Fitting a helical minibinder to a molybdopterin synthase subunit

How does a small protein grip a surface that is partly oily and partly charged? This site on the small subunit of an archaeal molybdopterin synthase mixes phenylalanines, a leucine and a proline-rich loop with lysines, glutamates and asparagines. Covering hydrophobic groups is generally favorable, but polar groups give up water at a cost.

The target sequence is: MYQTSWIVLLNMQYTQIAMVGVKIKLFANLREIAGVSELELEGENIQEILDILQNDHPQIQELIYDDDRGKKEIRAYINILINGNNIQHLEGSDTVLNEGDEIAIFPPVSGG

The starting binder, 67 residues long, is: PLSFFFIFLLDASPEELQEQAITAIEILMKMYRQAVEAGEIDEEEYDEAYEEADEIYDEAMRRARQQ

Computed backbone of the complex, before any changes:
């Protein structure tokens, strides 16, 4: 009974420790807003990475998300690649990350 | 050079330019990653792929603004 509780706590703590280090490549005007073309972050999935980026650089929020009916949704023309694989073909923003993954984020070209 | 690649779709809409650029970058990144995993190139050569990707996407952005 208590062993099950400790196993659950260890799994939760292991999950937090297993948050993986990933490299983020920012393209076009995302690069200009962030002031860097590359940075390293830790996270479990794509949504967590996006949350970190917008917290650090609030101007990114307007490029990544539409404000649809008071809810924020990733814009249809945002492209995010994990090791060259577009998340459209994976689990979208819920796509799980692995240690050393390289994530390329491309803003929409029609922002003008 | 990559500028030669873009001549093929001179009348492309902004959306078509974006799709073309992303497709080329996906292919480029997959090729370089496979070559690194095969030991054919090192990580420094792999980083050159991102510089190429920058040039591809910046050119698409520039063309989209010109219409």
């Amino acid at each position: 009974m208590y062993q099950t509780s400790w196993i659950v706590l260890l799994n939760m703590q292991y999950t937090q420790i297993a948050m993986v280090g990933v490299k983020i490549k920012l393209f076009a005007n995302l690069r200009e807003i962030a002031g860097v073309s590359e940075l390293e972050l830790e996270g479990e999935n794509i949504q967590e990475i996006l949350d970190i980026l917008q917290n650090d650089h609030p101007q990114i929020q307007e490029l990544i998300y539409d404000d649809d009916r008071g809810k924020k949704e990733i814009r249809a023309y945002i492209n995010i690649l994990i090791n060259g694989n577009n998340i459209q073909h994976l689990e979208g923003s819920d796509t799980v990350l692995n240690e050393g993954d390289e994530i390329a984020i491309f803003p929409p070209v029609s922002g003008g | 050079p990559l500028s030669f690649f873009f001549i093929f779709l001179l009348d492309a809409s902004p959306e078509e330019l974006q799709e073309q650029a992303i497709t080329a970058i996906e292919i480029l990144m997959k090729m370089y990653r496979q070559a690194v995993e095969a030991g054919e190139i090192d990580e420094e050569e792999y980083d050159e792929a991102y510089e190429e990707a920058d040039e591809i996407y910046d050119e698409a952005m520039r063309r989209a603004r010109q219409q």

Two binder helices lie across the site. Each variant is compared with the working design, meaning the best one so far. All structures and outcomes here are computed, and none has been confirmed by experiment.

The Gln18Lys mutant is predicted to bind far less avidly than the starting design. On the binder's first helix, Gln18 rests against target Val109 and hydrogen bonds to the backbones of Tyr77 and Val109. Lysine instead meets target Asn79, and the binder shifts. An amide can both donate and accept hydrogen bonds, which probably suits exposed backbone better than lysine's charged tip does.

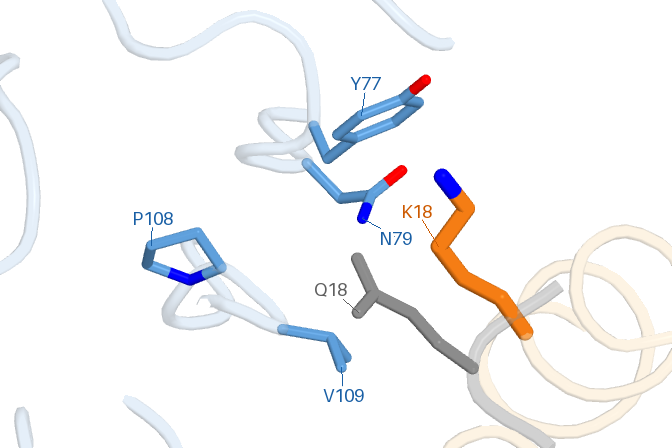
Gln18Lys near target Tyr77, Asn79 and Val109, with the old side chain gray, the new one orange and target residues blue. Only one of the repeated predictions is pictured each time, with dashes for its possible hydrogen bonds; the text follows the consensus of the predictions, so the two can differ.

For Pro14Leu/Met61Trp, the predicted verdict is an impaired binder. Pro14 grazes target Val109 and Ser110, while leucine finds no lasting contact. On the second helix, Trp61 keeps methionine's contact with target Ala28 but trades Val109 for Asn29 and Pro107. The binder shifts and its Gln18 loses both backbone bonds, though either replacement could be responsible.

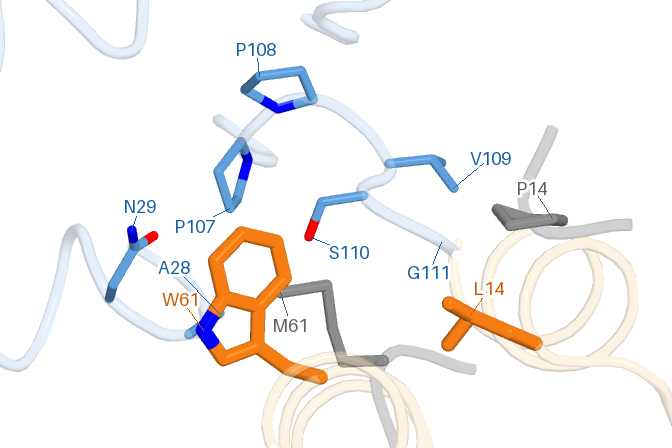
Pro14Leu/Met61Trp beside target Ala28, Asn29 and the loop from Pro107 to Gly111.

The model says Pro14Met greatly weakens the interface. Methionine settles against target Val109 and Ser110, which proline only brushes, so the contacts do not explain the loss. Proline's rigid ring may matter for the binder's local shape.

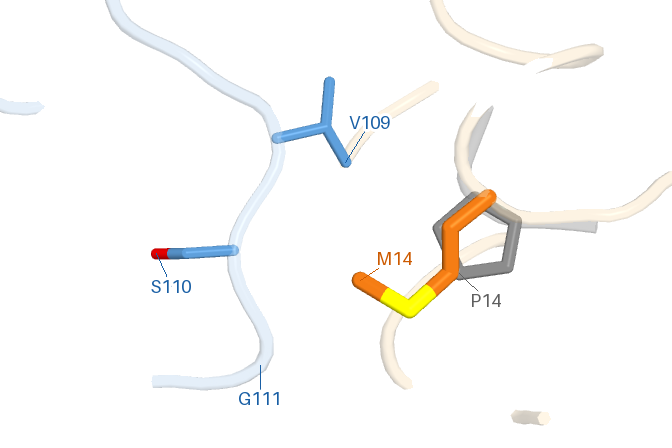
Pro14Met with target Val109, Ser110 and Gly111.

Tyr46Asp/Ala64Ser is expected to be about neutral for binding, and is not kept. On the second helix, Tyr46 leans on target Glu102, and aspartate puts a negative charge near that carboxylate. Binder residue 64 skims target Val109 either way. The apparent tolerance of like charges suggests that the tyrosine contributes little.

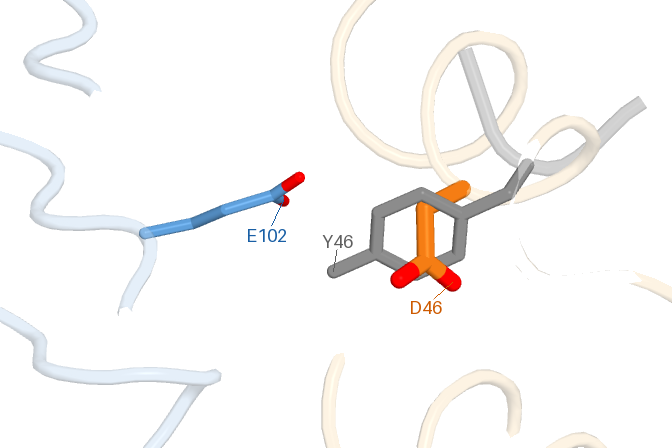
Tyr46Asp next to target Glu102.

The Asp54Met/Tyr57Phe mutant should, by prediction, bind far less avidly. On the second helix, Asp54 touches target Phe27 and forms a salt bridge with Arg31. Binder Tyr57 nestles among target Phe27, Ala28, Phe106 and Val109 and hydrogen bonds to the Pro107 backbone. The replacements remove a charge and a hydroxyl, but the variant cannot be placed reliably on the target, so its contacts are unknown.

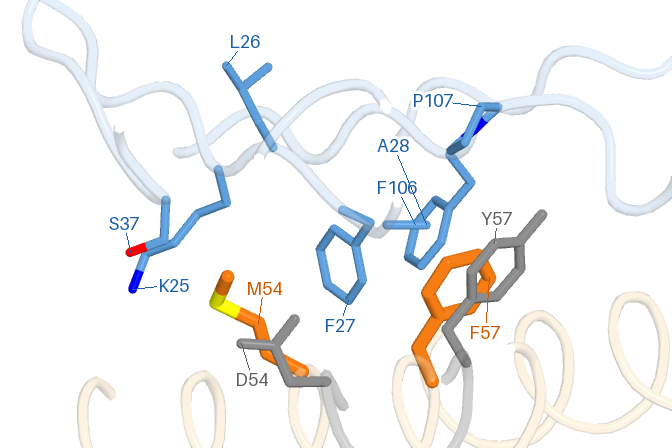
Asp54Met/Tyr57Phe with target Lys25, Phe27, Phe106 and Pro107.

For Tyr46Arg, the computed verdict is an improved binder. Arginine keeps tyrosine's contact with target Glu102 and adds a salt bridge to it, which seems to outweigh the nearby positive charge of target Lys23. The binder shifts, bringing its Ile22 onto target Leu81 and its Ile25 onto target Phe27, while its Gln18 switches to the target's Pro107 backbone. This becomes the working design.

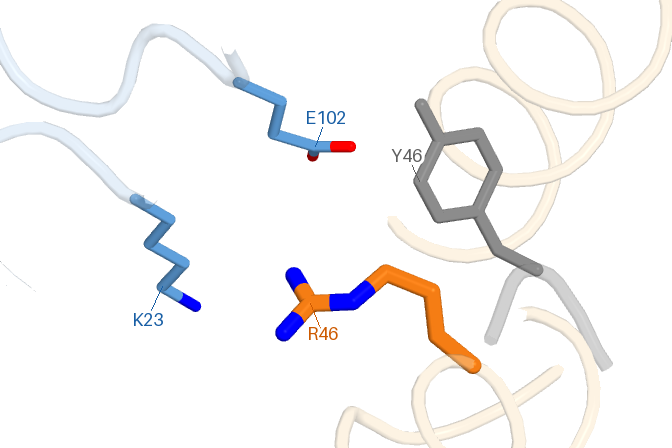
Tyr46Arg with target Lys23 and Glu102.

According to the model, Glu26Gln/Asp54Glu weakens the interface. On the first helix, Gln26 stays against target Leu81 and Gly84 and adds a hydrogen bond to the Gly84 backbone. Binder Asp54 now pairs with both target Lys25 and Arg31; the longer glutamate keeps Arg31 and reaches Phe27 and Ser37, but gives up Lys25. That lost salt bridge may matter, though the replacements are not tested separately.

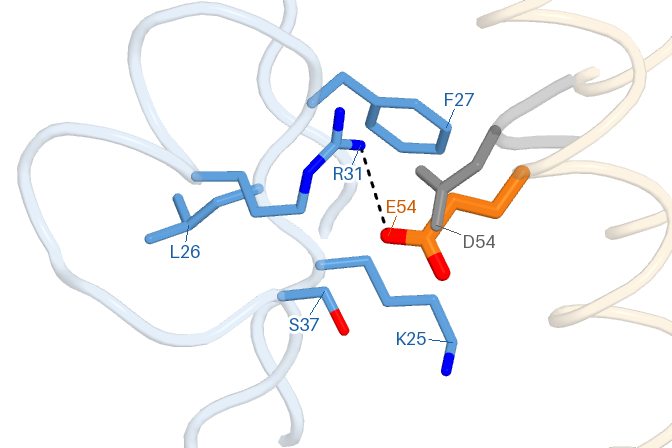
Asp54Glu among target Lys25, Phe27, Arg31 and Ser37.

Tyr50Leu/Tyr57Trp is expected to be highly detrimental to binding. On the second helix, Tyr50 lies against target Lys25 and hydrogen bonds to Glu102, whereas leucine merely touches Glu102. The bulkier binder Trp57 retains target Phe27, Phe106 and Pro107 but loses Ala28. Binder Arg33 also loses its salt bridge to target Glu102, so poorer pairing of that carboxylate is a plausible cause.

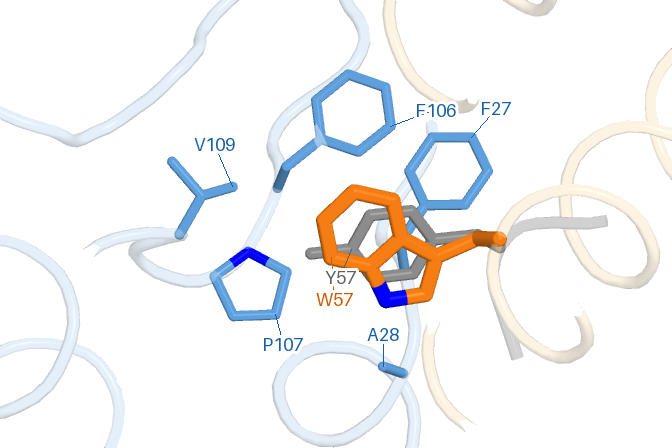
Tyr57Trp with target Phe27, Ala28, Phe106 and Pro107.

The Leu9Ala/Asp47Glu mutant is predicted to bind more avidly than the working design. Binder residue 9, in a loop, has no consistent target contact in either form. On the second helix, Asp47 sits near the like charge of target Glu38, while glutamate has no regular partner. Relief of that repulsion may help, but neither replacement can be credited alone. Binder Tyr32 also gains a hydrogen bond to target Glu102. Both replacements are carried forward with Arg46.

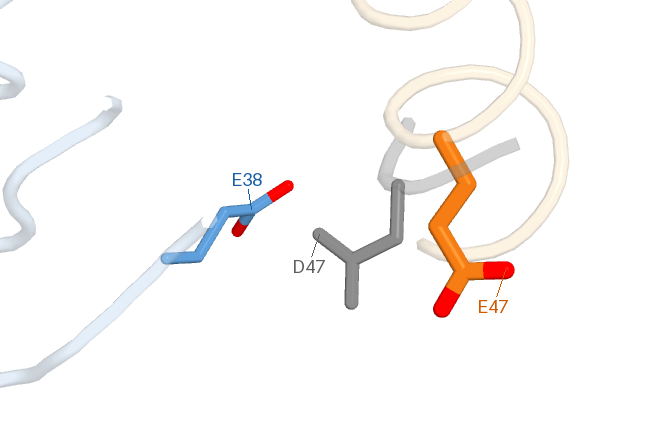
Asp47Glu and target Glu38.

The predicted verdict on Arg46Glu is an impaired binder. Arginine now bridges to target Glu38 and Glu102, and glutamate holds on to neither, as one would expect of an acid facing two acids. Binder Met29 also slips off target Leu81, Asn83 and Ala104.

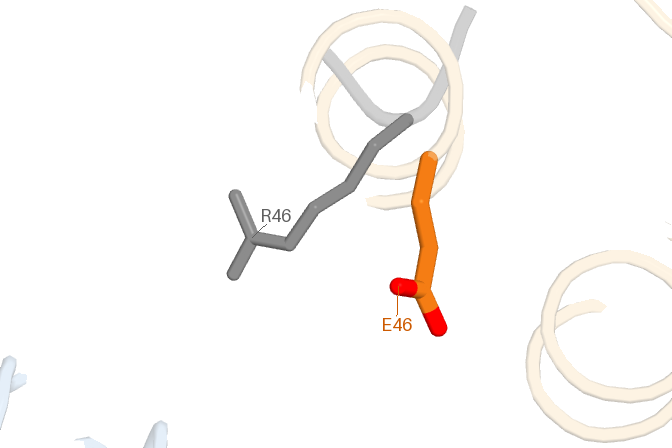
Arg46Glu, with the old binder laid onto the new pose and no target residue near enough to draw.

The model says Ala53Gly weakens the interface. Alanine's methyl group projects from the second helix onto target Phe27, which glycine hardly reaches. Less cover for that ring probably hurts, as may glycine's tendency to loosen helices.

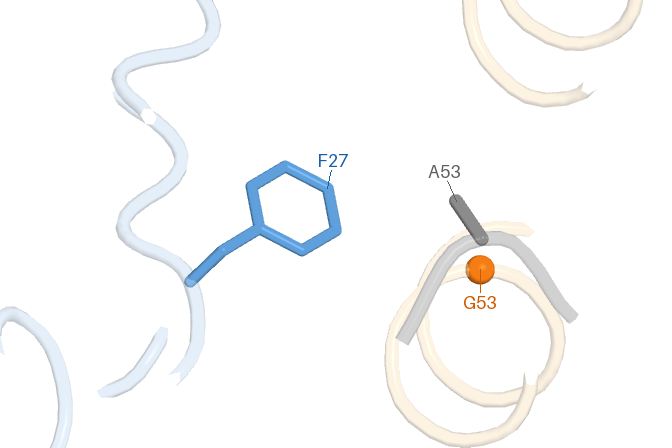
Ala53Gly beside target Phe27.

Tyr50Phe/Ala64Phe is predicted to harm binding severely. Binder Phe50 still lies against target Lys25 and Glu102, but has no hydroxyl to bond to the carboxylate. Binder Phe64 presses on target Val109, which alanine only skims, and binder Gln18 loses its bonds to the target's Tyr77 and Val109 backbone. Either the missing hydroxyl or crowding at the loop could be at fault.

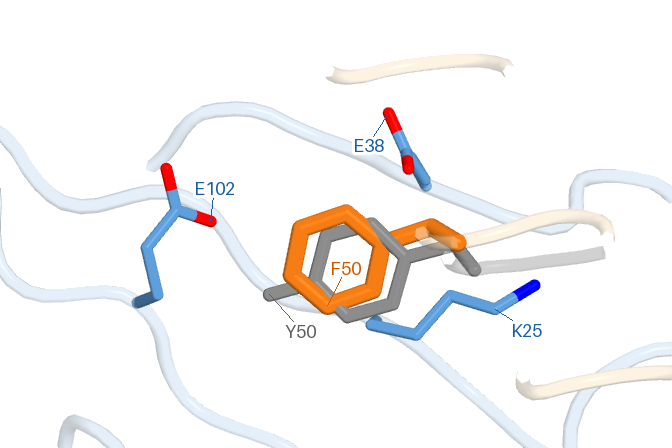
Tyr50Phe with target Lys25, Glu38 and Glu102.

The Ile22Gln/Tyr57Ile mutant is expected to bind far less avidly. On the first helix, Ile22 touches target Asn79 and Phe106, and glutamine keeps only Phe106. Binder Ile57 still meets both target phenylalanines but loses Ala28, Pro107 and Val109, along with the backbone hydrogen bond. Together, a polar group and a smaller side chain probably cover this hydrophobic patch poorly.

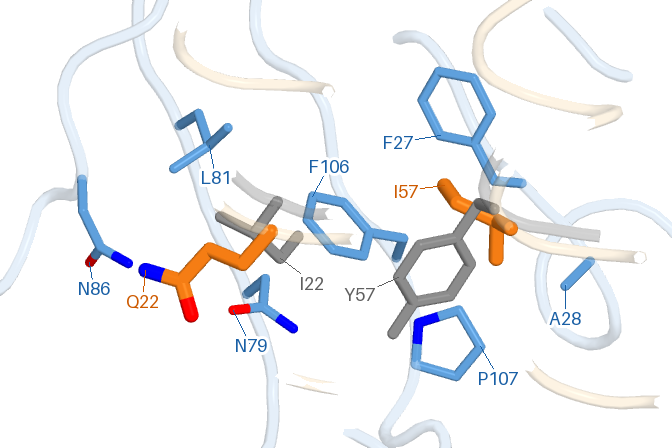
Ile22Gln/Tyr57Ile around target Phe27, Asn79, Phe106 and Pro107.

For Ile22Leu/Ala64Trp, the modelled result is an impaired binder. Leucine touches target Asn79 and Phe106 just as isoleucine does, and tryptophan makes fuller contact with target Val109 than alanine. The cost may lie elsewhere: binder Gln18 loses its bond to target Tyr77, and binder Arg33 its salt bridge to target Glu102.

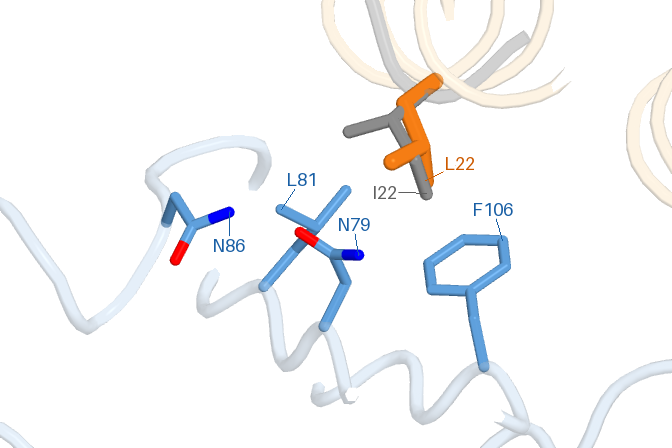
Ile22Leu with target Asn79, Leu81, Asn86 and Phe106.

In the model, Pro14Asp/Ala60Glu greatly weakens the interface. Both original residues lightly touch target Val109. Aspartate still does, without proline's brush against Ser110, while glutamate on the second helix finds no stable partner. Binder Tyr57 also loses its hydrogen bond to target Pro107. Two unpaired acids may be a poor match for this largely nonpolar loop.

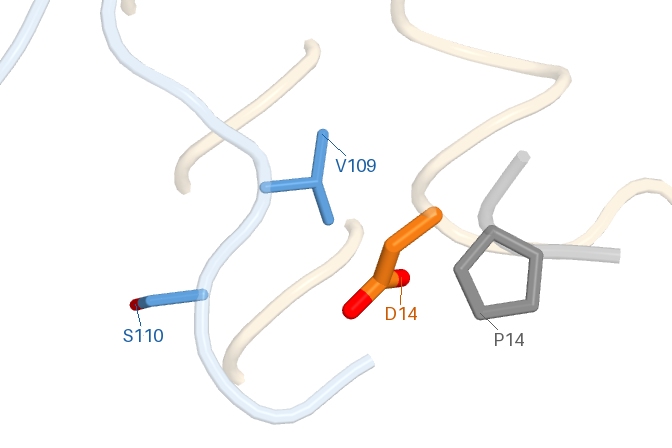
Pro14Asp near target Val109 and Ser110.

Ala53Tyr/Tyr57Phe is expected to benefit binding. Binder Tyr53 offers target Phe27 a whole ring in place of a methyl group. Binder Phe57 keeps target Phe27, Ala28, Phe106 and Pro107, giving up Val109 and the backbone hydrogen bond. Elsewhere, binder Ile22 gains target Leu81, and binder Gln18 moves to the backbone of target Ser110. Two rings a helical turn apart may enclose Phe27 better, although their separate contributions are unknown. Both join the working design.

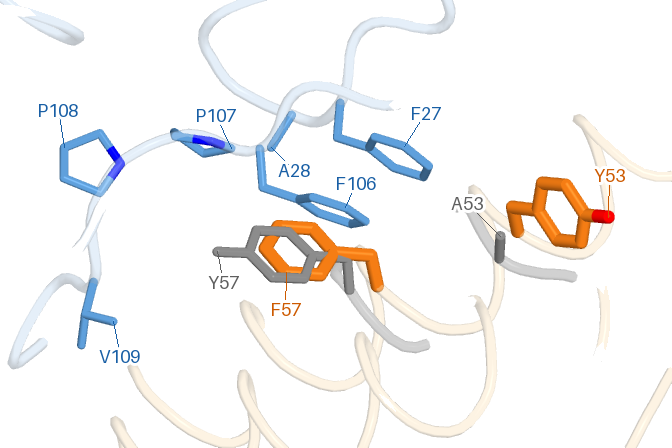
Ala53Tyr/Tyr57Phe with target Phe27, Ala28, Phe106 and Pro107.

The Ile25Ala mutant is predicted to bind far less avidly. From the first helix, Ile25 spans target Phe27 and Phe106, whereas alanine reaches only Phe106. Trimming the side chain probably leaves a gap in the hydrophobic center of the interface.

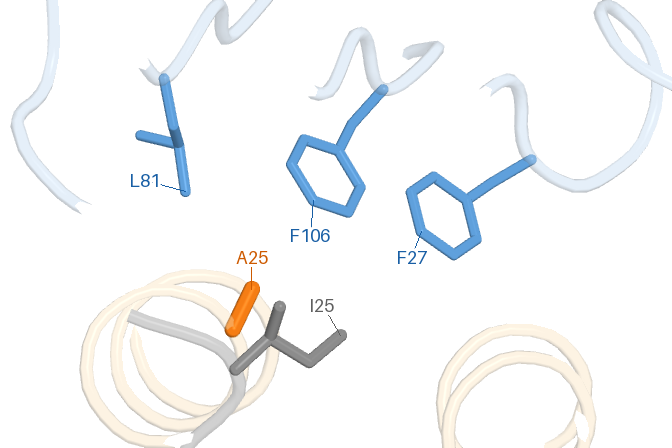
Ile25Ala with target Phe27, Leu81 and Phe106.

For Arg46Asp, the computed verdict is a severely impaired binder. Arginine's salt bridge to target Glu102 disappears and the binder adopts a different pose, with aspartate touching target Pro108 and hydrogen bonding to Asn79 and the Val109 backbone. This suggests that arginine helps hold the working design in position.

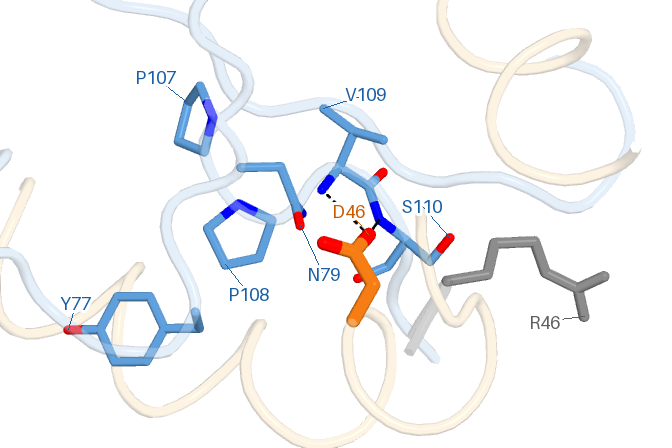
Arg46Asp, with the old binder laid onto the new pose, near target Asn79, Pro108 and Val109.

The best design overall carries Leu9Ala/Tyr46Arg/Asp47Glu/Ala53Tyr/Tyr57Phe. It is predicted to bind far better than the starting design, and its interface is modelled with confidence.

Its sequence is: PLSFFFIFALDASPEELQEQAITAIEILMKMYRQAVEAGEIDEEEREEAYEEYDEIFDEAMRRARQQ

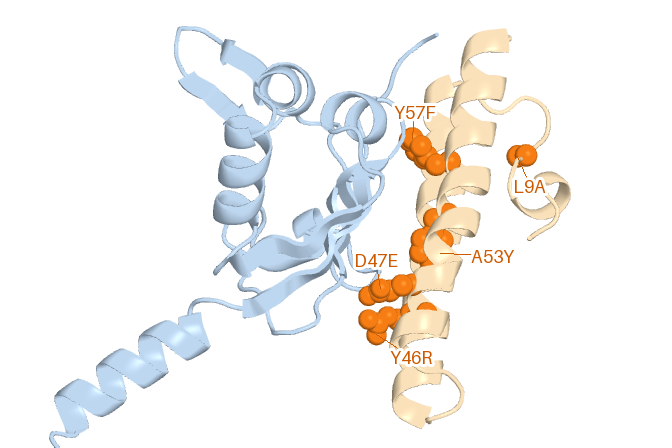
The final complex, with the target pale blue, the binder pale orange and side chains that differ from the start as orange spheres.

The predictions favor a binder that covers target Phe27 and Phe106 with substantial hydrophobic side chains: isoleucines at binder positions 22 and 25, and aromatic rings at 53 and 57. With Tyr53 present, position 57 can do without a hydroxyl. At the target's Pro107 to Ser110 loop, they favor binder Gln18 for backbone hydrogen bonds, and keeping Pro14 nearby.

Around this center, they favor complementary polar groups. Binder Arg33, Arg46 and the Tyr50 hydroxyl converge on target Glu102, while binder Glu47, Asp54 and Asp58 face target Lys23, Lys25 and Arg31. The predictions argue against shrinking binder positions 25 or 53, putting lysine at 18, or exchanging Arg46 for an acid. Large rings at 61 or 64 also look best avoided, although that evidence comes only from paired replacements.